Editing a minibinder against RutR

The target is the HTH-type transcriptional regulator RutR from Hyphomicrobiales.

Target sequence: MGVSKPHLYYYFDHKEDLYRALLERAMNTWAADIDALDLAGDLRTVLRDYIHRKIDFSRDHPSLSKIYATEIISGAPHIGSFIDSVSTPQLLAKVAMVEEWAAAGLVRPISPADLFFCIWAMTQAYADFSDQMALMKKKDRLDETDYVAAKATIVQLVFGGLGLPLD

Starting binder: RRRRDDDDDDDEDDEEREFIAKALLKFLRKQDNGEALSEKDKELLPYMKEMAKDNSDDPEFLFLVDIAVDYLLRN

Predicted starting complex, target first:
């Protein structure tokens, strides 16, 4: 009997759709976080708030950050279009903003794209590598005091590199 | 056709995995449309983790289900 070759079936593999939906949550949150740097306000306040929001995401949604990191390490097979059409234009707008800050003498000159790459790497490490950090601190997991320290440390490094006073 | 043939627990597991993924996608899209999950929907989410464990050995799938459930319960 039977049918030795299967008929063509419409199988809906929603695992990939679920994966993409979870990636979208991280990407959309981070897109909104970086857009908030366009709001009028004090330069130090907007940068501090941005760094804090990035750490808050790492604290509150570490598994979403890890899915994104895994996607990127694999060469971004599912999100290349989002990177090209959303993330890259957003970065270029922030590059222009940092160039204006430097031209106005508000910050020390720096490569603006690399500034954001460094901020992303430092803040996302508290999700993507939090297990290593917890092991080295002799903890089961990072706690609120660790995230408070991360925020303060990253702000200090970024402001120091930009020539901004902490206060 | 399903008949045949290679009918076994694997085919039933595939159908249950698809049901779980579809339900979670539906809940995520309800939130995208500004619609809050009902208390009944929230009560079902932990059950969906158990159902996934009962119907799959795929660690990636189980990880995605855990994340989606935790996200939906938090938001």
């Amino acid at each position: 009997m039977g049918v030795s070759k299967p008929h063509l079936y419409y199988y809906f593999d929603h695992k990939e759709d679920l994966y993409r939906a979870l990636l979208e949550r991280a990407m959309n949150t981070w897109a909104a976080d970086i857009d908030a740097l366009d709001l009028a306000g004090d330069l130090r306040t907007v940068l501090r708030d941005y760094i804090h929001r990035k750490i808050d995401f790492s604290r509150d949604h570490p598994s979403l950050s890890k899915i994104y990191a895994t996607e990127i390490i694999s060469g971004a097979p599912h999100i290349g279009s989002f990177i090209d059409s959303v993330s890259t234009p957003q970065l270029l707008a922030k590059v222009a903003m940092v160039e204006e800050w430097a031209a106005a003498g508000l910050v020390r000159p720096i490569s603006p794209a690399d500034l954001f790459f460094c901020i992303w790497a430092m803040t996302q490490a508290y999700a993507d590598f939090s297990d290593q950090m917890a092991l080295m601190k002799k903890k089961d997991r990072l706690d609120e005091t660790d995230y408070v320290a991360a925020k303060a440390t990253i702000v200090q490094l970024v402001f120091g590199g930009l020539g901004l006073p902490l206060d | 056709r399903r008949r045949r043939d290679d009918d076994d627990d694997d085919d039933e597991d595939d159908e249950e995995r698809e049901f779980i993924a579809k339900a979670l996608l539906k809940f995520l899209r309800k939130q995208d449309n500004g619609e809050a999950l009902s208390e009944k929907d929230k009560e079902l989410l932990p059950y969906m983790k158990e159902m996934a464990k009962d119907n799959s050995d795929d660690p990636e799938f189980l990880f995605l289900v855990d994340i989606a459930v935790d996200y939906l319960l938090r938001n």

All structures here are computed, and every verdict on binding is a prediction from the modelled interface, not a measurement.

Round 1. Arg1Asp/Leu28Ala/Phe61Leu is tried on the starting design, the first reference. Arg1 has no stable contact, Leu28 in helix 1 packs against target Arg25 and hydrogen-bonds to it through the backbone, and Phe61 in helix 3 lies against target Lys15. The edits are predicted to impair binding severely. No reliable pose emerges, so we can only suspect that shrinking both hydrophobic side chains removes needed support.

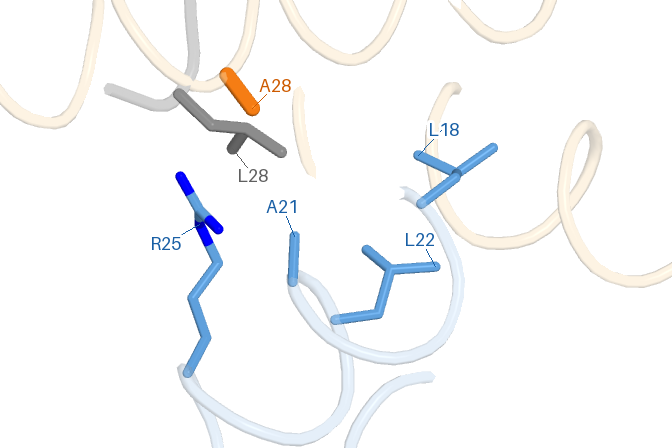
Leu28Ala near target Leu22 and Arg25, with the old side chain gray, the new one orange and target residues blue. Dashes in these pictures mark polar contacts in a single prediction; the description keeps to bonds found in a majority of the models.

Round 2. Lys22Gln/Leu25Phe/Arg74Thr changes residues touching target His14 (Lys22), His14, Asp17 and Leu18 (Leu25), and His61 (Arg74). Predicted binding is essentially unchanged, and the reference stays. Gln22 still meets His14, Phe25 lies on target Asp17 and Ala21, and Thr74 only grazes His61. These positions seem to have some latitude, unless gains and losses cancel.

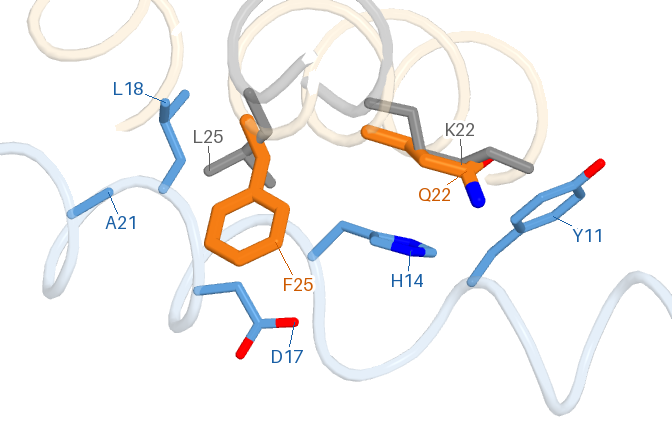
Leu25Phe and Lys22Gln beside target His14, Asp17, Leu18 and Ala21.

Round 3. In Ala21Phe/Arg29Tyr/Tyr71Phe, binder Ala21 starts against target His14, Arg29 brushes Arg25, and Tyr71 rests on Arg25, His61 and Leu64. The variant ranks worse. Phe71 and Tyr29 keep their predecessors' contacts, while Phe21 spreads onto target Lys15 and Leu18. Binder Asp58 and Phe61 both lose Lys15, which suggests that the added ring crowds them out.

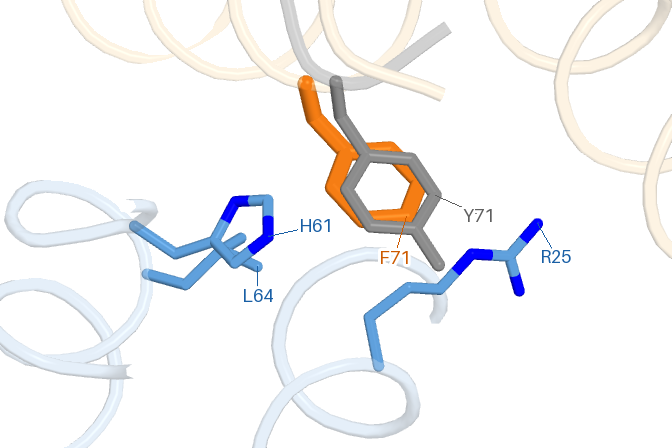
Tyr71Phe with target Arg25, His61 and Leu64.

Round 4. Ala21Gln/Asp58Ser/Tyr71Leu revisits binder Ala21, on target His14, and Tyr71, on Arg25, His61 and Leu64, and adds the loop residue Asp58, which forms a salt bridge with Lys15. By the model, this design is far less likely to bind. With no trustworthy pose to inspect, the missing charge, the extra bulk at 21 and the missing ring all remain candidates.

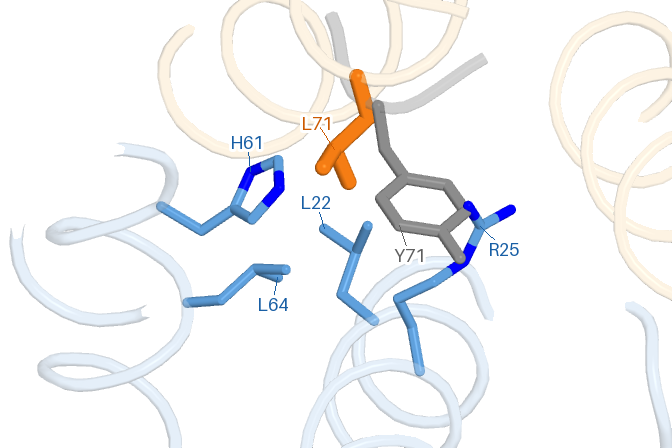
Tyr71Leu among target Leu22, Arg25, His61 and Leu64.

Round 5. Next is Gln31Leu/Ile67Val/Tyr71Glu. Gln31 makes no lasting contact, binder Ile67 sits against target Leu22, Ser63, Leu64 and Ile67, and Tyr71 covers Arg25, His61 and Leu64. The set is predicted to improve binding and becomes the reference. Glu71 hydrogen-bonds to His61 while still packing on it and on Leu64. Val67 keeps most of the hydrophobic contact, Leu31 skims Arg25, and Leu28 loses its backbone hydrogen bond. Glutamate plausibly suits this spot by offering both a nonpolar stem and an acceptor for histidine, though its contribution is not isolated.

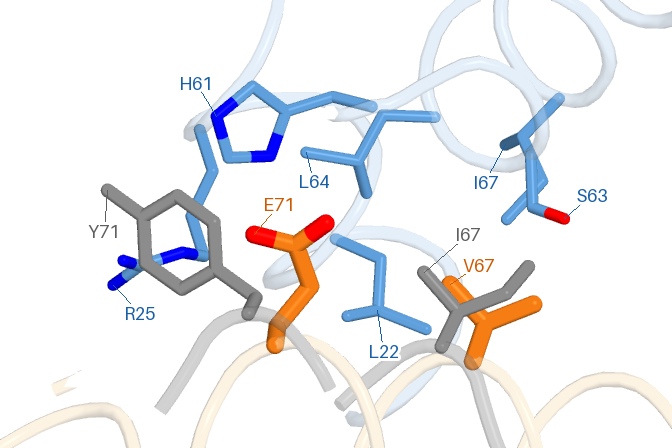
Ile67Val and Tyr71Glu facing target Leu22, Arg25, His61, Ser63, Leu64 and Ile67.

Round 6. Glu18Asp/Leu28Phe/Glu71Asp alters Glu18, which in this reference touches target His14 and hydrogen-bonds to Tyr10; Leu28, on Leu22 and Arg25; and Glu71, on His61 and Leu64. Predicted binding weakens sharply. Asp18 loses Tyr10, and Asp71 leaves His61 for a salt bridge with Arg25, while binder Asp32 loses its own bridge to that arginine. Phe28 keeps the leucine's partners. The shorter acids probably lack the reach of glutamate.

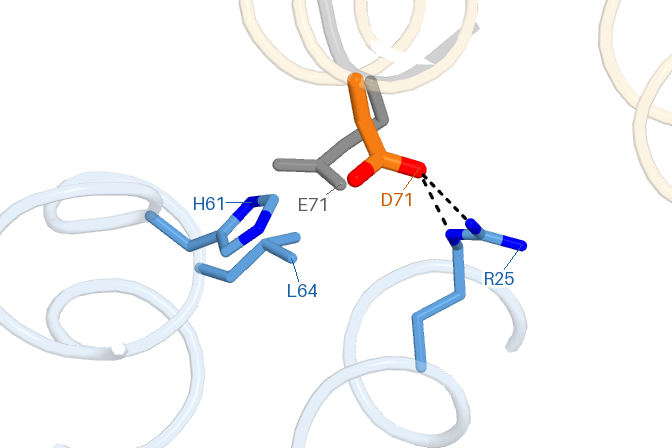
Glu71Asp beside target Arg25, His61 and Leu64.

Round 7. Leu31Ala/Glu60Pro/Glu71Asp replaces Leu31, at the edge of target Arg25, Glu60, salt-bridged to Lys15, and again Glu71, bonded to His61. This one ranks far worse. Ala31 changes little, but Pro60 has no stable partner and may disturb helix 3. Asp71 bridges to Arg25 and this time keeps the His61 hydrogen bond, though not the packing against it. That bond alone is apparently no guarantee.

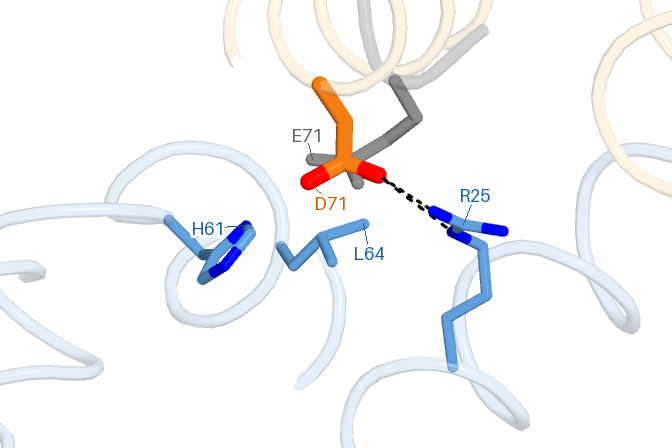
Glu71Asp and the surrounding target Arg25, His61 and Leu64.

Round 8. With Asp14Ser/Leu28Ala/Glu60Lys, the old residues are Asp14, which is free of the target, Leu28, on target Leu22 and Arg25, and Glu60, paired with Lys15. The combination is predicted to weaken binding. Ser14 brushes target Tyr11, neither Ala28 nor Lys60 holds a contact, and Asp58 loses its bridge to Lys15. Alanine is likely too short to reach, and a lysine facing Lys15 would be repelled.

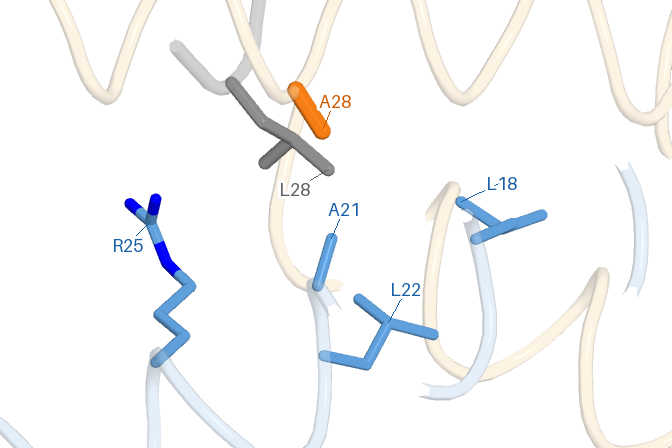
Leu28Ala with target Leu18, Ala21, Leu22 and Arg25.

Round 9. Arg17Glu/Glu60Gln/Leu64Ser involves Arg17, lying on target Tyr11, Glu60, bridged to Lys15, and binder Leu64, packed against Leu18, Tyr19 and Leu22. The result is predicted to strengthen binding, and it takes over as the reference. Glu17 now forms a salt bridge with Lys15, Gln60 settles on Tyr19, and Ser64 touches only Leu18. Binder Ala21 gains target Leu18, and Phe63 gains Lys66. Lys15 has in effect swapped acidic partners, with a nearby positive charge removed, which may explain the gain. Whether the serine helps or is merely tolerated is unknown.

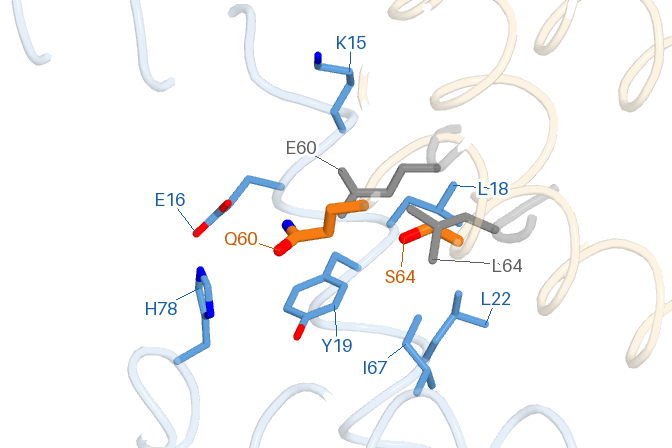
Leu64Ser and Glu60Gln near target Lys15, Leu18, Tyr19 and Leu22.

Round 10. Ala21Trp/Asp58Leu/Phe61Met converges on target Lys15: binder Ala21 fits between it, His14 and Leu18, Asp58 pairs with its charge, and Phe61 packs against it. The design is much less likely to bind, by the model, and yields no dependable pose. Tryptophan may be too large for the alanine's niche, and leucine cannot supply a salt bridge.

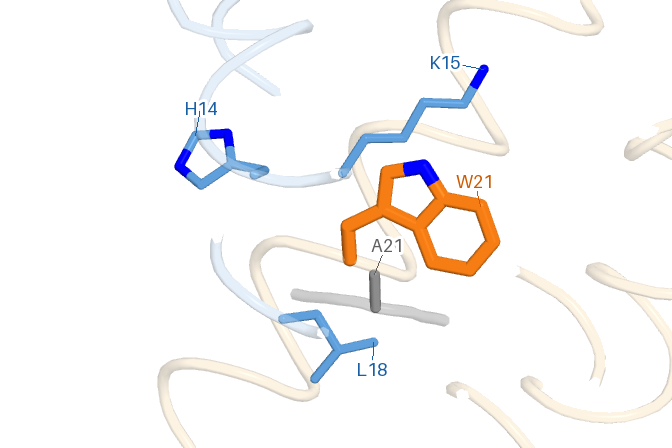
Ala21Trp beside target His14, Lys15 and Leu18.

Round 11. Lys22Asn/Asp58Tyr/Glu71Leu swaps out Lys22, on target His14, Asp58, bridged to Lys15, and Glu71, bonded to His61. A large loss of binding is predicted. Asn22 gains a hydrogen bond to His14, but Tyr58 finds no partner, Leu71 lies on Arg25 and Leu64 without His61, and Arg74 stops packing on target Asp60. The new bond probably cannot make up for losing polar anchors on both target patches.

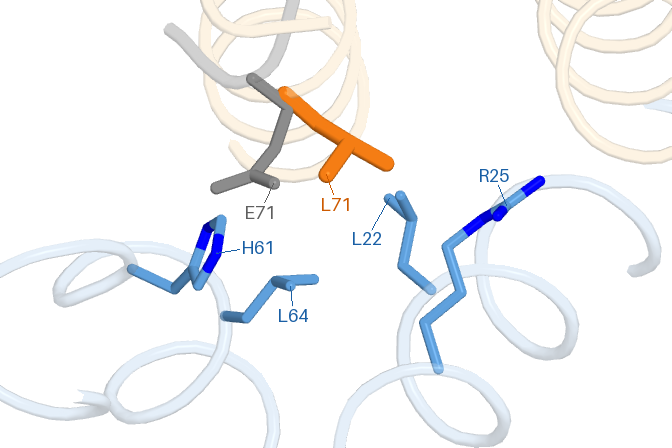
Glu71Leu with target Leu22, Arg25, His61 and Leu64.

Round 12. Asp10Arg/Asp14Tyr/Phe19Asp changes helix 1 residues that have no persistent contact with the target. The variant ranks level with the reference, which is kept. Tyr14 just reaches target Tyr10, and the others remain unengaged. Even drastic changes in chemistry seem to matter little away from the interface.

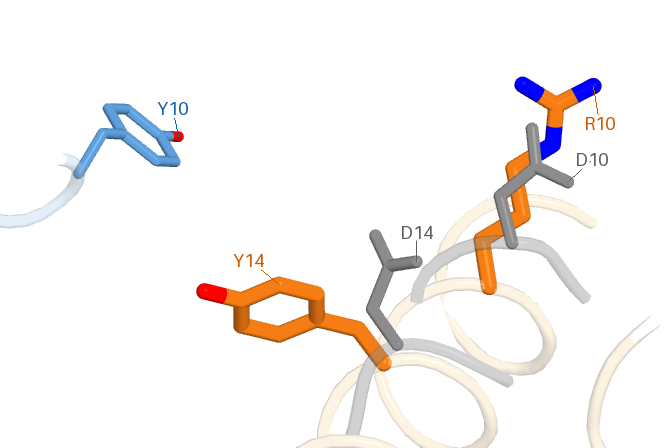
Asp14Tyr and Asp10Arg, shown with target Tyr10.

Round 13. Glu17Gln/Glu18Gln/Glu71Lys removes the acids paired with target Lys15 (Glu17) and His61 (Glu71), along with Glu18, which packs on Phe12, Asp13 and His14 and hydrogen-bonds to the His14 side chain and backbone. The edits are predicted to impair binding heavily. Gln17 trades the salt bridge for a hydrogen bond, Gln18 retains only bonds to the backbone of His14 and Lys15, and Lys71 hardly meets His61 or Leu64. Arg74 again slips off target Asp60. Making the binder more positive likely works against these basic patches.

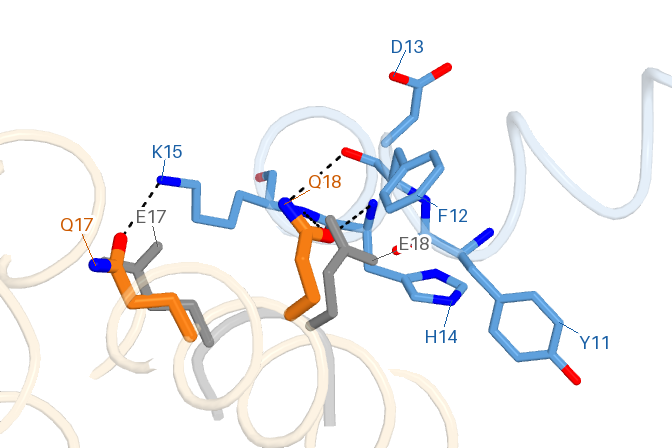
Glu18Gln and Glu17Gln along target Phe12, Asp13, His14 and Lys15.

Round 14. Glu18Gln/Phe63Met/Val67Thr returns to Glu18, bonded to target His14 but close to the like charge of Asp13. Phe63 lies on target Lys66 and Ile67, and Val67 on Leu22, Ser63, Leu64 and Ile67. The model sees no real change in binding, so the reference holds. Gln18 keeps the His14 backbone bond and hydrogen-bonds to Asp13, Met63 lies on Ile67 and Thr70, and Thr67 preserves the valine's contacts. Arg74 gains a salt bridge with target Asp60. Glutamine can thus serve at 18, which points toward positions 17 and 71 as the trouble in round 13.

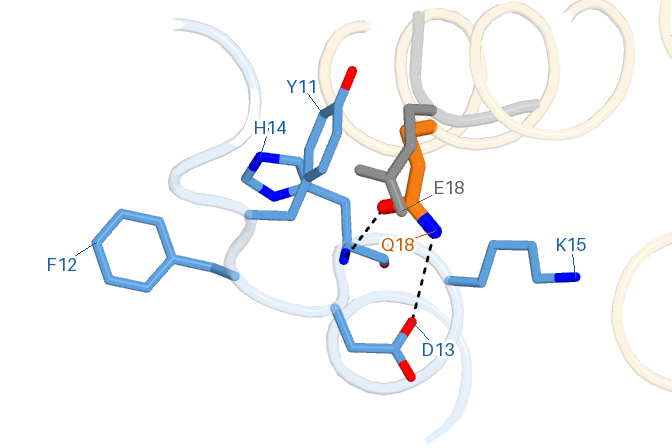
Glu18Gln next to target Tyr11, Asp13, His14 and Lys15.

Round 15. In Glu17Arg/Glu18Asp/Val65Phe, the outgoing residues are Glu17, bridged to target Lys15, Glu18, on the stretch from Phe12 to His14, and Val65, at the fringe of Leu18. The design ranks much worse. Phe65 does pack on Leu18, but Arg17 abandons Lys15 and only brushes Tyr11. Asp18 holds the His14 side chain while losing its backbone. Together with rounds 6 and 14, this suggests that length matters more than charge at 18.

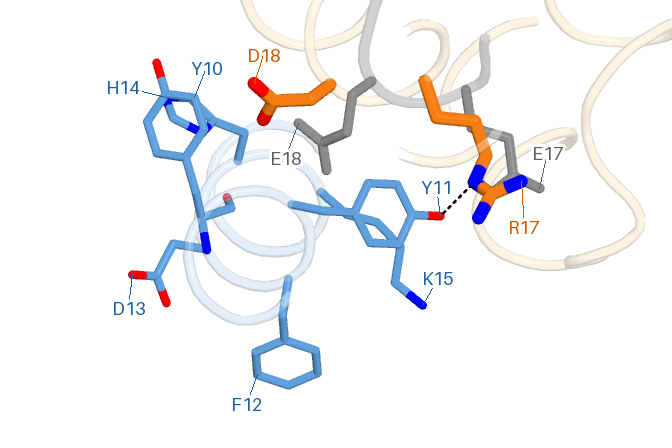
Glu18Asp and Glu17Arg near target Tyr11, Phe12, His14 and Lys15.

Round 16. Ala21Glu/Lys22Ser/Leu24Tyr reworks the middle of helix 1, where binder Ala21 meets target His14, Lys15 and Leu18, Lys22 meets His14, and Leu24 meets Leu18. It is predicted to weaken binding greatly. Tyr24 stays on Leu18, but Glu21 and Ser22 both lose His14, and Glu21 makes no salt bridge with Lys15. Glu18 also loses its bond to the His14 backbone, as though the added bulk keeps the helix from seating.

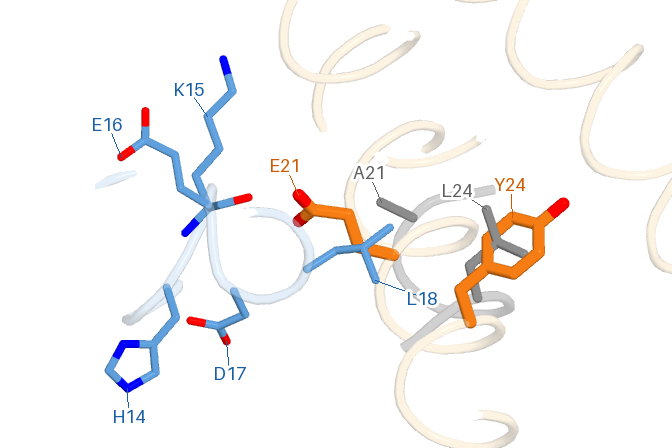
Ala21Glu and Leu24Tyr against target His14, Lys15 and Leu18.

Round 17. Leu24Tyr/Asp32Tyr/Arg74Asn replaces Leu24, on target Leu18, Asp32, bridged to Arg25, and Arg74, which packs on Asp60 and hydrogen-bonds to its backbone. By the model, binding becomes far less likely. The pose shifts: Tyr24 and Phe61 land on target Tyr11, Tyr32 grazes Ala21 and Glu24, Asn74 scarcely reaches Asp60, and Glu17 loses Lys15. A bulkier residue at 24 and the loss of the Arg25 bridge could each unsettle the binder.

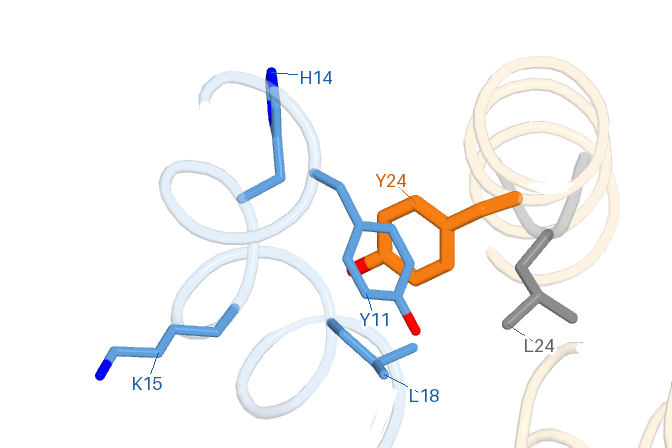
Leu24Tyr with target Tyr11, His14, Lys15 and Leu18, the old binder superposed on the new pose.

The best design overall is the round 9 reference, carrying Arg17Glu/Gln31Leu/Glu60Gln/Leu64Ser/Ile67Val/Tyr71Glu. It ranks far better than the start, and its interface is predicted with confidence.

Final binder: RRRRDDDDDDDEDDEEEEFIAKALLKFLRKLDNGEALSEKDKELLPYMKEMAKDNSDDPQFLFSVDVAVDELLRN

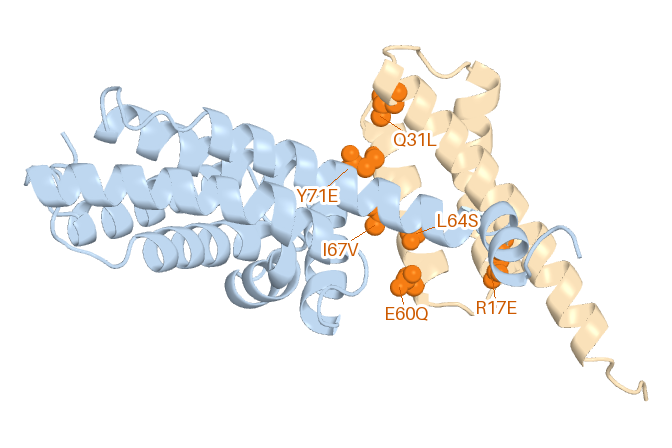
The final complex, with the target pale blue, the binder pale orange and side chains that differ from the start as orange spheres.

For this target, the predictions favor a hydrophobic centre ringed by acids, with the caveat that every edit was tested in company. Binder Glu17 and Asp58 pair with target Lys15, Asp32 pairs with Arg25, and Glu71 both packs on and hydrogen-bonds to His61. Position 18 suits glutamate or glutamine, long enough to reach the His14 backbone.

In the centre, the predictions favor alanine at binder position 21, leucines at 24 and 28 against target Leu18 and Arg25, and a compact branched residue, valine or threonine, at 67 against Leu22 and Ile67. Phe61 on target Lys15 and Gln60 on Tyr19 add packing. Binder positions 22, 25, 63 and 74 accept some substitutions, and 10, 14 and 19 appear permissive.

The predictions argue against enlarging binder positions 21 or 24, shortening 18 or 71 to aspartate, removing the acid at 58, and putting positive charge at 17, 60 or 71.